Design review of a minibinder against ribosomal protein L38E

A tyrosine on a beta strand is the most distinctive residue of this site, an aromatic ring on a surface rich in lysine and arginine. It belongs to the target, 50S ribosomal protein L38E from Thermoproteota. All structures and binding effects described here are computed, and none has been measured.

Target sequence: MPKEVKTVEEFLEAAKRASECRVKKSYVYVKTENGVEKRPILKVKARTRRYLYTLKFEDYEKGLEFAKQLKDMVAKGEVCGGNLVVLDKDVEQQLS

Starting binder, a helical protein of 92 residues: DKYEFDEEIVEKIMNAANDMIDRMEDEEEDEEDLIEKYAEKLYKLFEKLPDNFFEIIEEFFEEFEKEAEKNPKAKEIIRRFLRYIRRRIRRA

Modelled complex:
């Protein structure tokens, strides 16, 4: 079942129980004075037994900063069962 | 701002379609249920559809179809979504 969380703290608590986490690039469309613009956002996801928890970063760069922290925590085996999947190649390069 | 109404429609349609596809990719929900949910959400937002609603949808879903050619499932989903909306408009 999908479940959205609102804070990094909520996400990390779910990530401690998760078997896998995911980093996914998505988009939002925003009305501006120059028309409707497509803007990137970043989502991080934590797969637990019952829920797929999602934290959305409307600020893509702040999402990348958190995703780097998450990647480090995963590498240390602290969260996500040690498993991180980056679903977008351009995001994967930006995290390297 | 002289195009604010049309741009508001565009923003809502594009975000609904994007959210629908994004949720389908998570594989947590039934695809037909998501199509119905997002199509009805758009229909309710307008209470009565503007005369050019169908043209607006087709123009912007052509853009999604180009992106979806990298993903055959997304292309199918967009076509089902458009078909649902067309049937809903004809019934109204």

That tyrosine is target Y29. In the starting model, binder M14 and N15 from helix 1 and F64 from helix 3 lie against it. Further along the binder, D22, E25, D26 and E28 face a basic patch formed by target K24, K43, K45 and R47. Each design is made from the parent sequence, meaning the best one so far, and compared with it.

The E11→A design, altered in helix 1, is set against the parent sequence, and its predicted binding is about the same. Binder E11 hydrogen bonds to the backbone of target K31, whereas alanine rests against target Y29 and V36, and binder E7 also reaches V36. The new nonpolar contact may roughly repay the lost bond. The mutation is not kept.

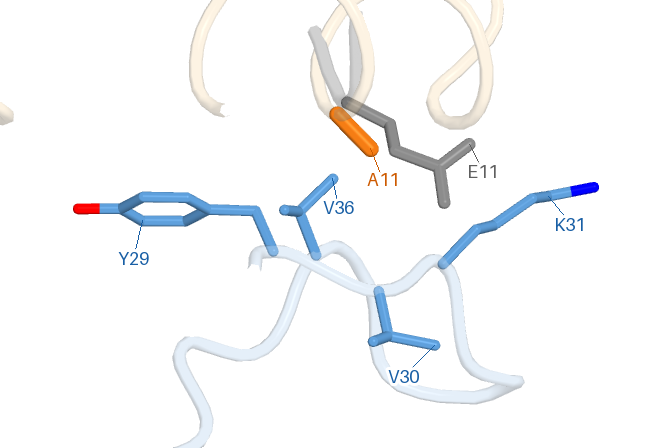
E11→A near target Y29, V30, K31 and V36, with the old side chain gray, the new one orange and target residues blue. Only one of the repeated predictions is pictured each time, with dashes for its possible hydrogen bonds; the text follows the consensus of the predictions, so the two can differ.

The E28→F design shows greatly reduced predicted binding. From the loop after helix 1, binder E28 forms a salt bridge with target R47, hydrogen bonds to the backbone of target M1 and leans on target L52. Phenylalanine can make neither polar interaction and finds no lasting contact of its own. Binder D26 also loses its salt bridge to target K24, and binder E29 leaves target P2, suggesting that the glutamate anchors this whole stretch.

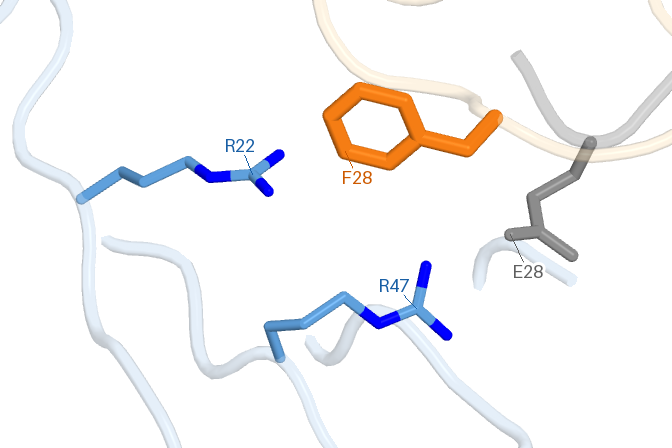
E28→F near target R22 and R47, with the old binder overlaid on the new pose.

Carrying E11→Q and E28→A, the binder is predicted to interact far more weakly than the parent sequence does. Glutamine removes the charge beside target K31, and alanine removes the carboxylate that pairs with target R47. The binder cannot be placed reliably, so its new contacts are unknown. Loss of the loop anchor is a plausible cause, though the two mutations are not separated.

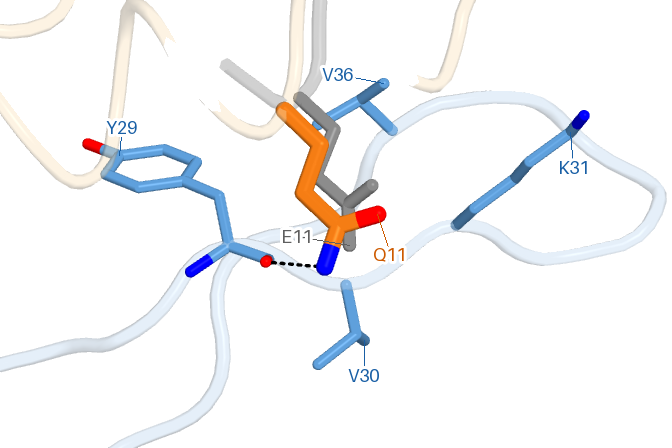
E11→Q beside target Y29, V30, K31 and V36.

For predicted binding, D26→N with F64→M is highly detrimental. Binder D26, at the end of helix 1, pairs with target K24 and K45, while binder F64 lies against target Y29. Asparagine keeps the shape of aspartate without its charge, and methionine stays hydrophobic but has no ring. Either loss could matter, and the modelled complex is too uncertain to say which.

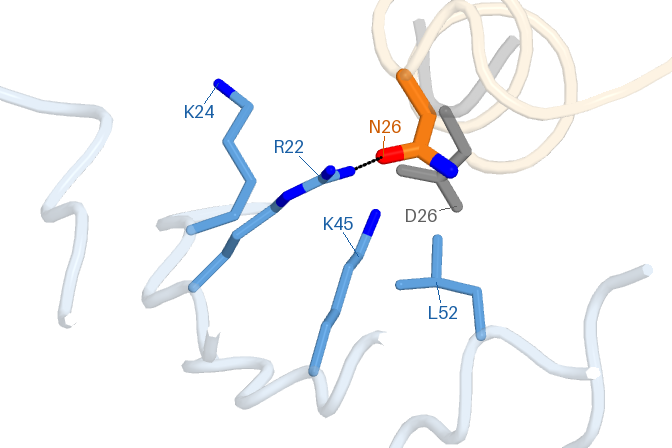
D26→N among target R22, K24, K45 and L52.

With D22→H and E28→I in place, the binder is expected to hold the target far more loosely. Binder D22 in helix 1 makes salt bridges with target K24 and K43, so this design strips two acids from the face that meets the basic patch. No dependable binding geometry emerges. Poorer charge pairing is the likely reason, but the share due to D22→H is unknown.

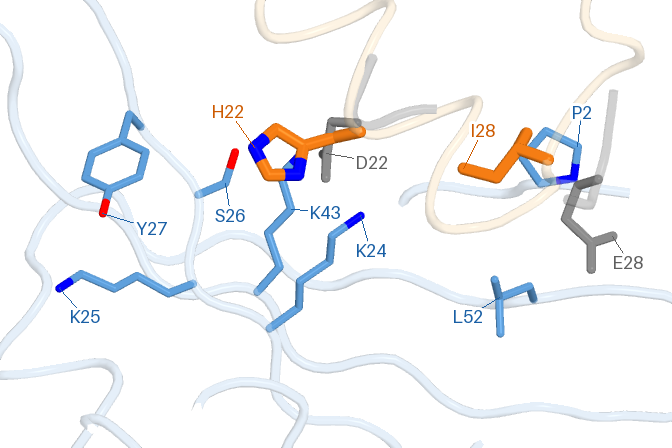
D22→H and E28→I overlaid on the earlier design's pose, near target residues including P2, K24, K43 and L52.

Set against the parent sequence, the design with E25→R and D26→N is far inferior in computed binding. Binder E25, late in helix 1, pairs with target K24. Arginine reaches target D88 for a new salt bridge, but also puts a positive charge next to that lysine. Binder N26 only grazes target R22, K24, K45 and L87. Binder E28 gains a salt bridge to target R22 and loses its bond to target M1. The new pairings apparently cannot make up for two missing acids.

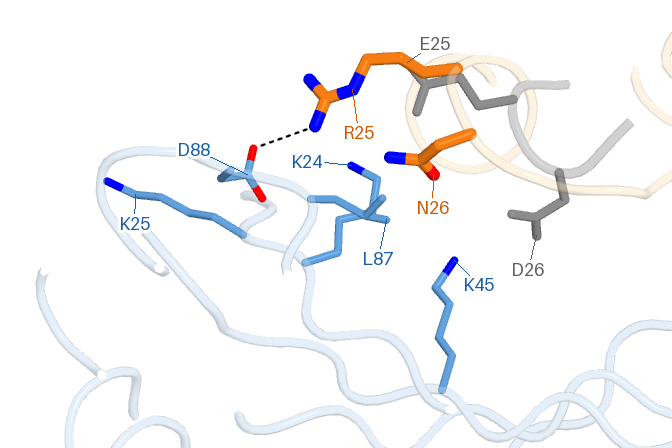
E25→R and D26→N near target K24, K45, L87 and D88, with the old binder overlaid on the new pose.

The design with E28→P and E67→D shows sharply reduced binding in the prediction. In binder helix 3, aspartate preserves the salt bridge that E67 makes with target K38. In the loop, proline keeps none of the glutamate's contacts with target M1, R47 and L52, and binder E29 again leaves target P2. A few contacts appear elsewhere, but the pattern points to E28→P as the likelier cause.

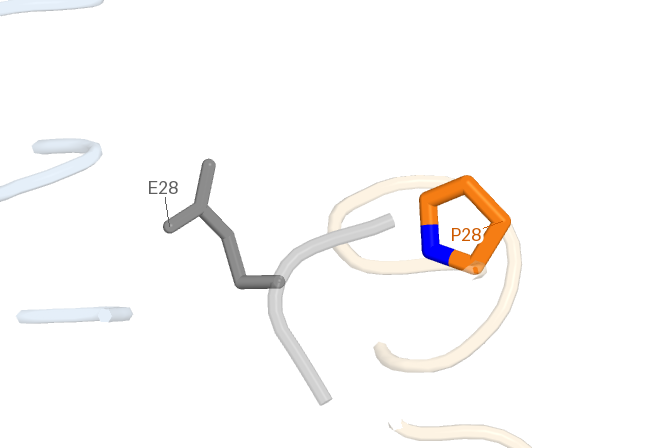
E28→P, with the old binder overlaid on the new pose and no target residue near enough to draw.

Carrying E29→V, the binder forms a much weaker predicted interaction than the parent sequence, which is still the starting binder. Binder E29 sits in the loop against target P2, and the valine design yields no trustworthy placement. That modest contact does not explain so large a loss. The loop may need the negative charge, or may adapt poorly to a beta-branched residue.

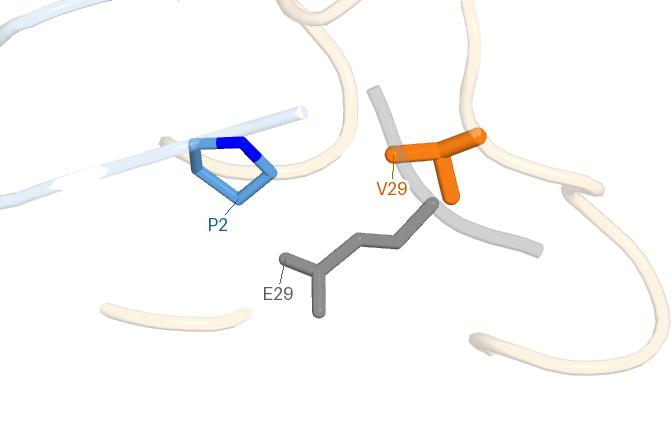
E29→V beside target P2.

As far as predicted binding goes, Y3→R with E7→L is beneficial, and this design becomes the parent sequence. Both lie early in binder helix 1. Position 3 has no stable contact with the target before or after. Leucine keeps the contact E7 makes with target K31 and adds target G35, plausibly because a nonpolar side chain suits the lysine's hydrocarbon stem and the open surface at a glycine. Binder E63 also gains a hydrogen bond to target Y29 and a salt bridge to target K38, although binder K70 now approaches that same lysine. Neither mutation is tested alone.

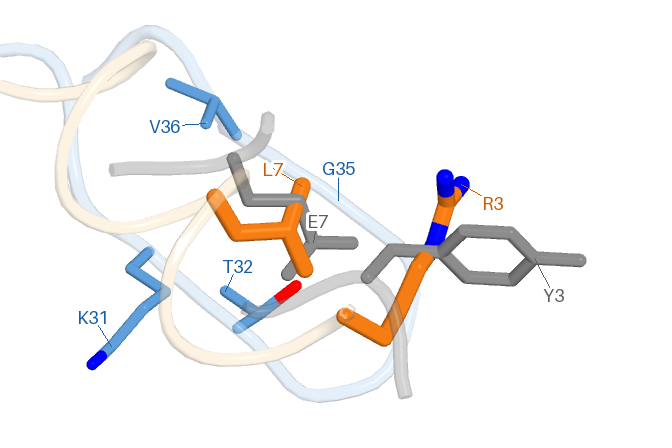
Y3→R and E7→L with target K31, T32, G35 and V36.

Once N15→L and E25→W are introduced, the binder is predicted to bind far more loosely. Binder N15 hydrogen bonds to the backbone of target Y29, which a leucine side chain cannot do, and tryptophan cannot replace the salt bridge from binder E25 to target K24. The model settles on no reliable arrangement, so either loss on helix 1 may be responsible.

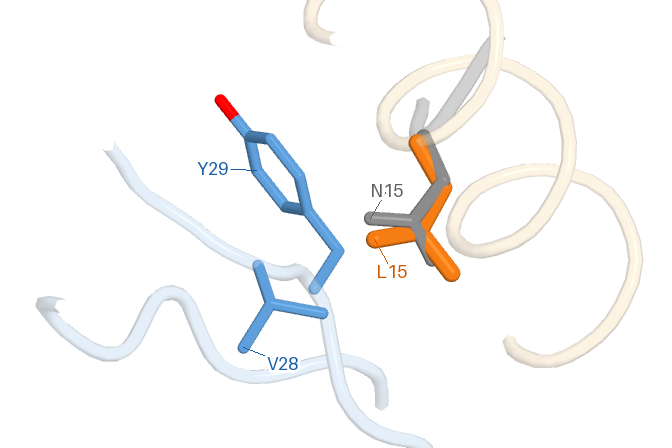
N15→L near target V28 and Y29, overlaid on the earlier design's pose.

The E11→Y design is compared with the parent sequence, and its modelled binding proves far inferior. Tyrosine touches target Y29, K31 and V36 but gives up the glutamate's hydrogen bond to the K31 backbone. Binder E4 loses its hold on target K31, and binder F64 parts from target Y29. Since alanine lost the same hydrogen bond harmlessly, the likelier problem is a bulky ring displacing its neighbours.

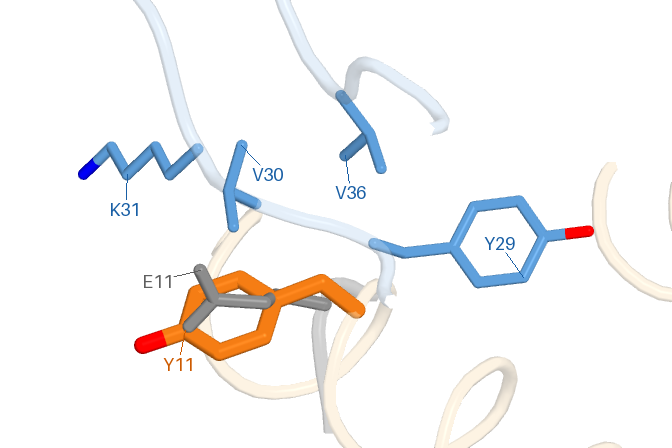
E11→Y beside target Y29, V30, K31 and V36.

The design with E11→W and N15→W shows much poorer predicted binding. Two large rings, a helical turn apart, replace binder residues that hydrogen bond to the target backbone at K31 and Y29. Crowding against the strand is a reasonable inference, but the complex is too poorly defined to confirm it.

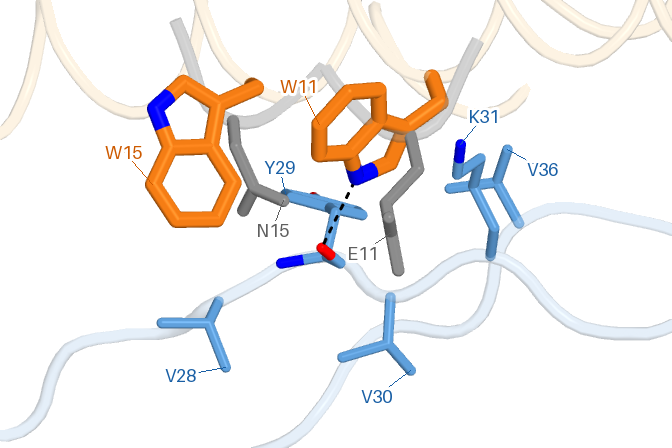
E11→W and N15→W along target V28, Y29, V30, K31 and V36.

Carrying E11→A, now alongside R3 and L7, the binder forms a stronger predicted interaction than the parent sequence, and the mutation is kept. Alanine exchanges the glutamate's contacts with target V30 and K31 for contact with target V36. Binder N18 gains a hydrogen bond to target S26, and binder F60 meets target Y29 as binder E63 loses its bond there. Binder K70 no longer sits close to target K38. A small side chain may let the helix settle better. The same mutation was neutral in the starting binder, so its value appears to depend on the surrounding sequence.

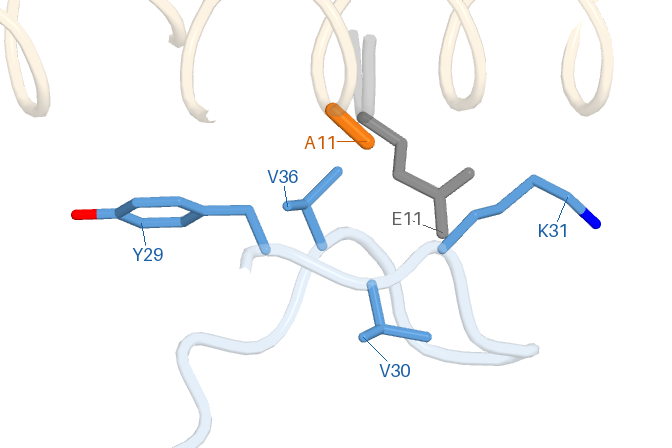
E11→A with target Y29, V30, K31 and V36.

For computed binding, N15→V is strongly detrimental. Valine still lies against target Y29 but cannot hydrogen bond to its backbone. Further along helix 1, binder D22 and D26 each lose a polar link to target K24, with D22 gaining one to target S26. This single mutation suggests that the asparagine's amide holds the helix in register with the strand, although valine's low helix propensity may contribute.

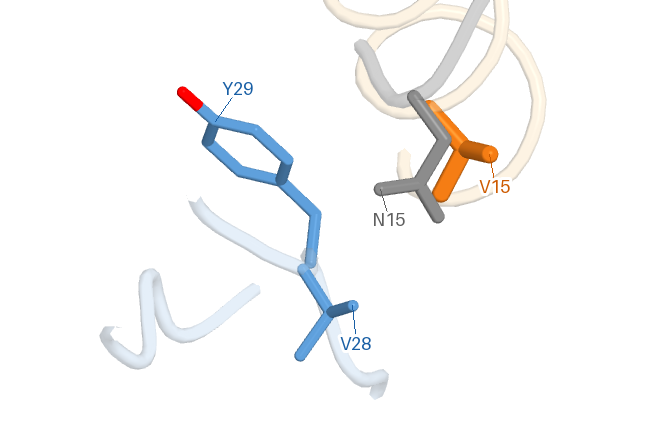
N15→V beside target V28 and Y29.

With K41→Q in helix 2 and I57→A in helix 3, the binder is expected to bind much more loosely. Neither position holds a contact with the target before or after, yet binder N18, F60 and F64 all come away from target Y29. Binder I57 may support the helix that presents the two phenylalanines, but an effect of K41→Q cannot be excluded.

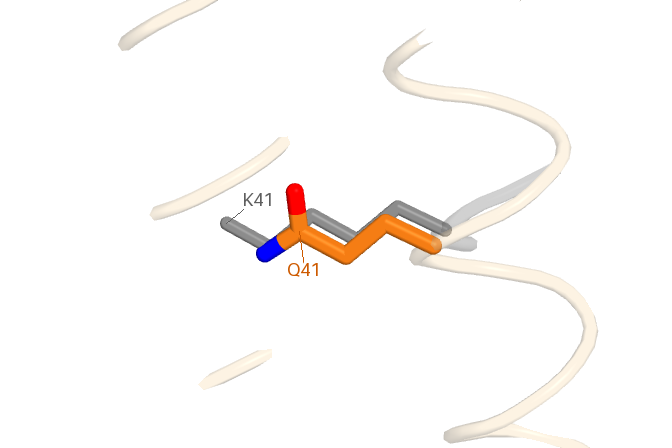
K41→Q, with no target residue close enough to show.

Against the parent sequence, the design with D26→E and F64→D is far inferior in predicted binding. The longer acid at binder position 26 retains target K45 and L52 but no longer pairs with target K24. Aspartate at position 64 abandons target Y29 for a salt bridge with target K38, and binder N18 also slips off the tyrosine. A charge pair may be poor compensation for aromatic contact, though neither mutation is isolated.

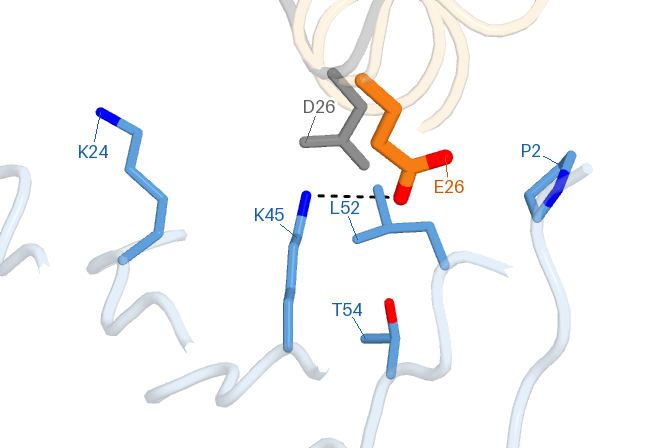
D26→E among target P2, K24, K45, L52 and T54.

The design with N18→Q and K70→R shows improved predicted binding and becomes the parent sequence. Binder N18, midway along helix 1, hydrogen bonds to target S26 and the backbone of target Y27. The longer glutamine instead lies against target Y27 and Y29 and hydrogen bonds to Y29. In the loop after helix 3, binder K70 has no lasting contact, whereas arginine bonds to the backbone of target L87, despite nearing the positive charge of target K24. Binder D22 and D26 lose their salt bridges to that lysine, and D22 takes up target S26. Extra reach may help at either position.

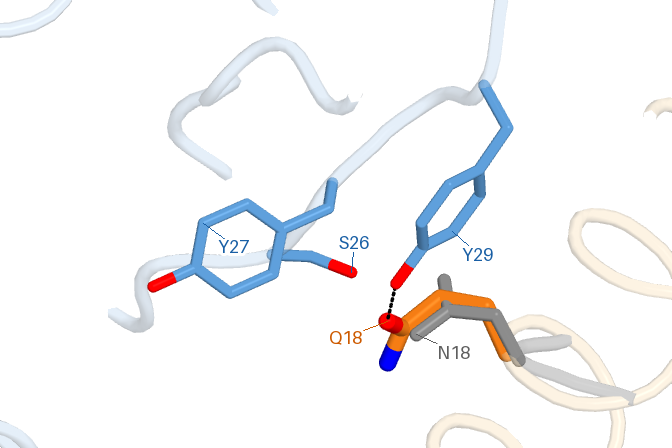
N18→Q beside target S26, Y27 and Y29.

Carrying R90→A in helix 4, the binder forms a weaker predicted interaction than the parent sequence, so the arginine stays. Neither side chain makes a stable contact with the target. Binder E25 leaves target K24 and binder F60 leaves target Y29, while binder E63 regains a hydrogen bond to that tyrosine. The contacts do not explain how position 90 exerts this effect.

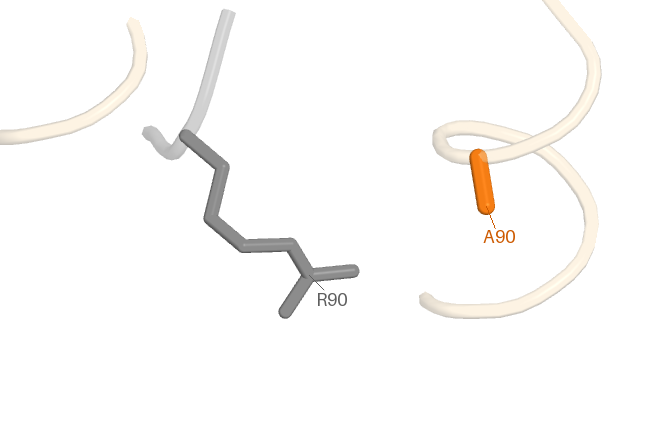
R90→A, with the old binder overlaid on the new pose and no target residue near enough to draw.

The best design overall carries Y3→R, E7→L, E11→A, N18→Q and K70→R. Its predicted binding is far better than that of the starting binder, and its interface is modelled with confidence.

Final sequence: DKREFDLEIVAKIMNAAQDMIDRMEDEEEDEEDLIEKYAEKLYKLFEKLPDNFFEIIEEFFEEFEKEAERNPKAKEIIRRFLRYIRRRIRRA

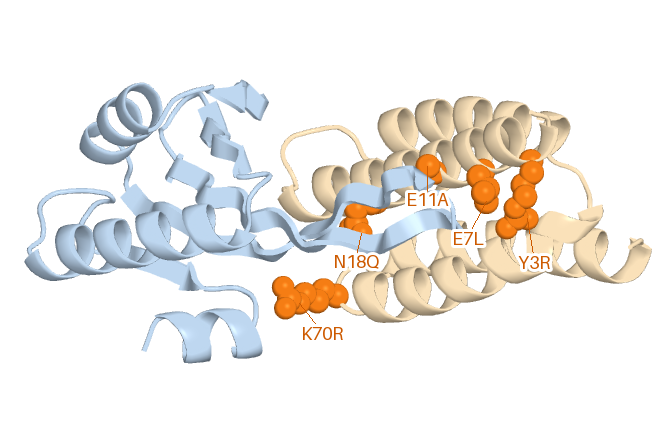
The whole final complex, with the target pale blue, the binder pale orange and the side chains that differ from the start as orange spheres.

The predictions favor a binder that surrounds target Y29 and meets the basic patch with acids. Around the tyrosine, that means binder M14, an asparagine at 15 for the backbone hydrogen bond, and phenylalanines at 60 and 64. Early in helix 1 they favor leucine at 7 against target K31 and G35, introduced together with arginine at 3, and in that setting a small alanine at 11 against target V36. Glutamine at 18 and arginine at 70 are likewise supported as a pair.

At the basic patch, the predictions favor keeping binder D22, E25, D26, E28 and E29. Single mutations support the two loop glutamates, with E28 the clearest anchor through target M1, R47 and L52, while the evidence for the other acids comes from paired mutations. Salt bridges to target K43, K45 and R47 persist in the best design, whereas those to target K24 appear dispensable. The changes to avoid in the binder are aromatic bulk at 11, hydrophobic replacements at 15, and neutralizing or reversing the acidic stretch. Losing the ring at 64 also warrants caution, as does trimming residues such as I57 or R90 simply because they do not touch the target.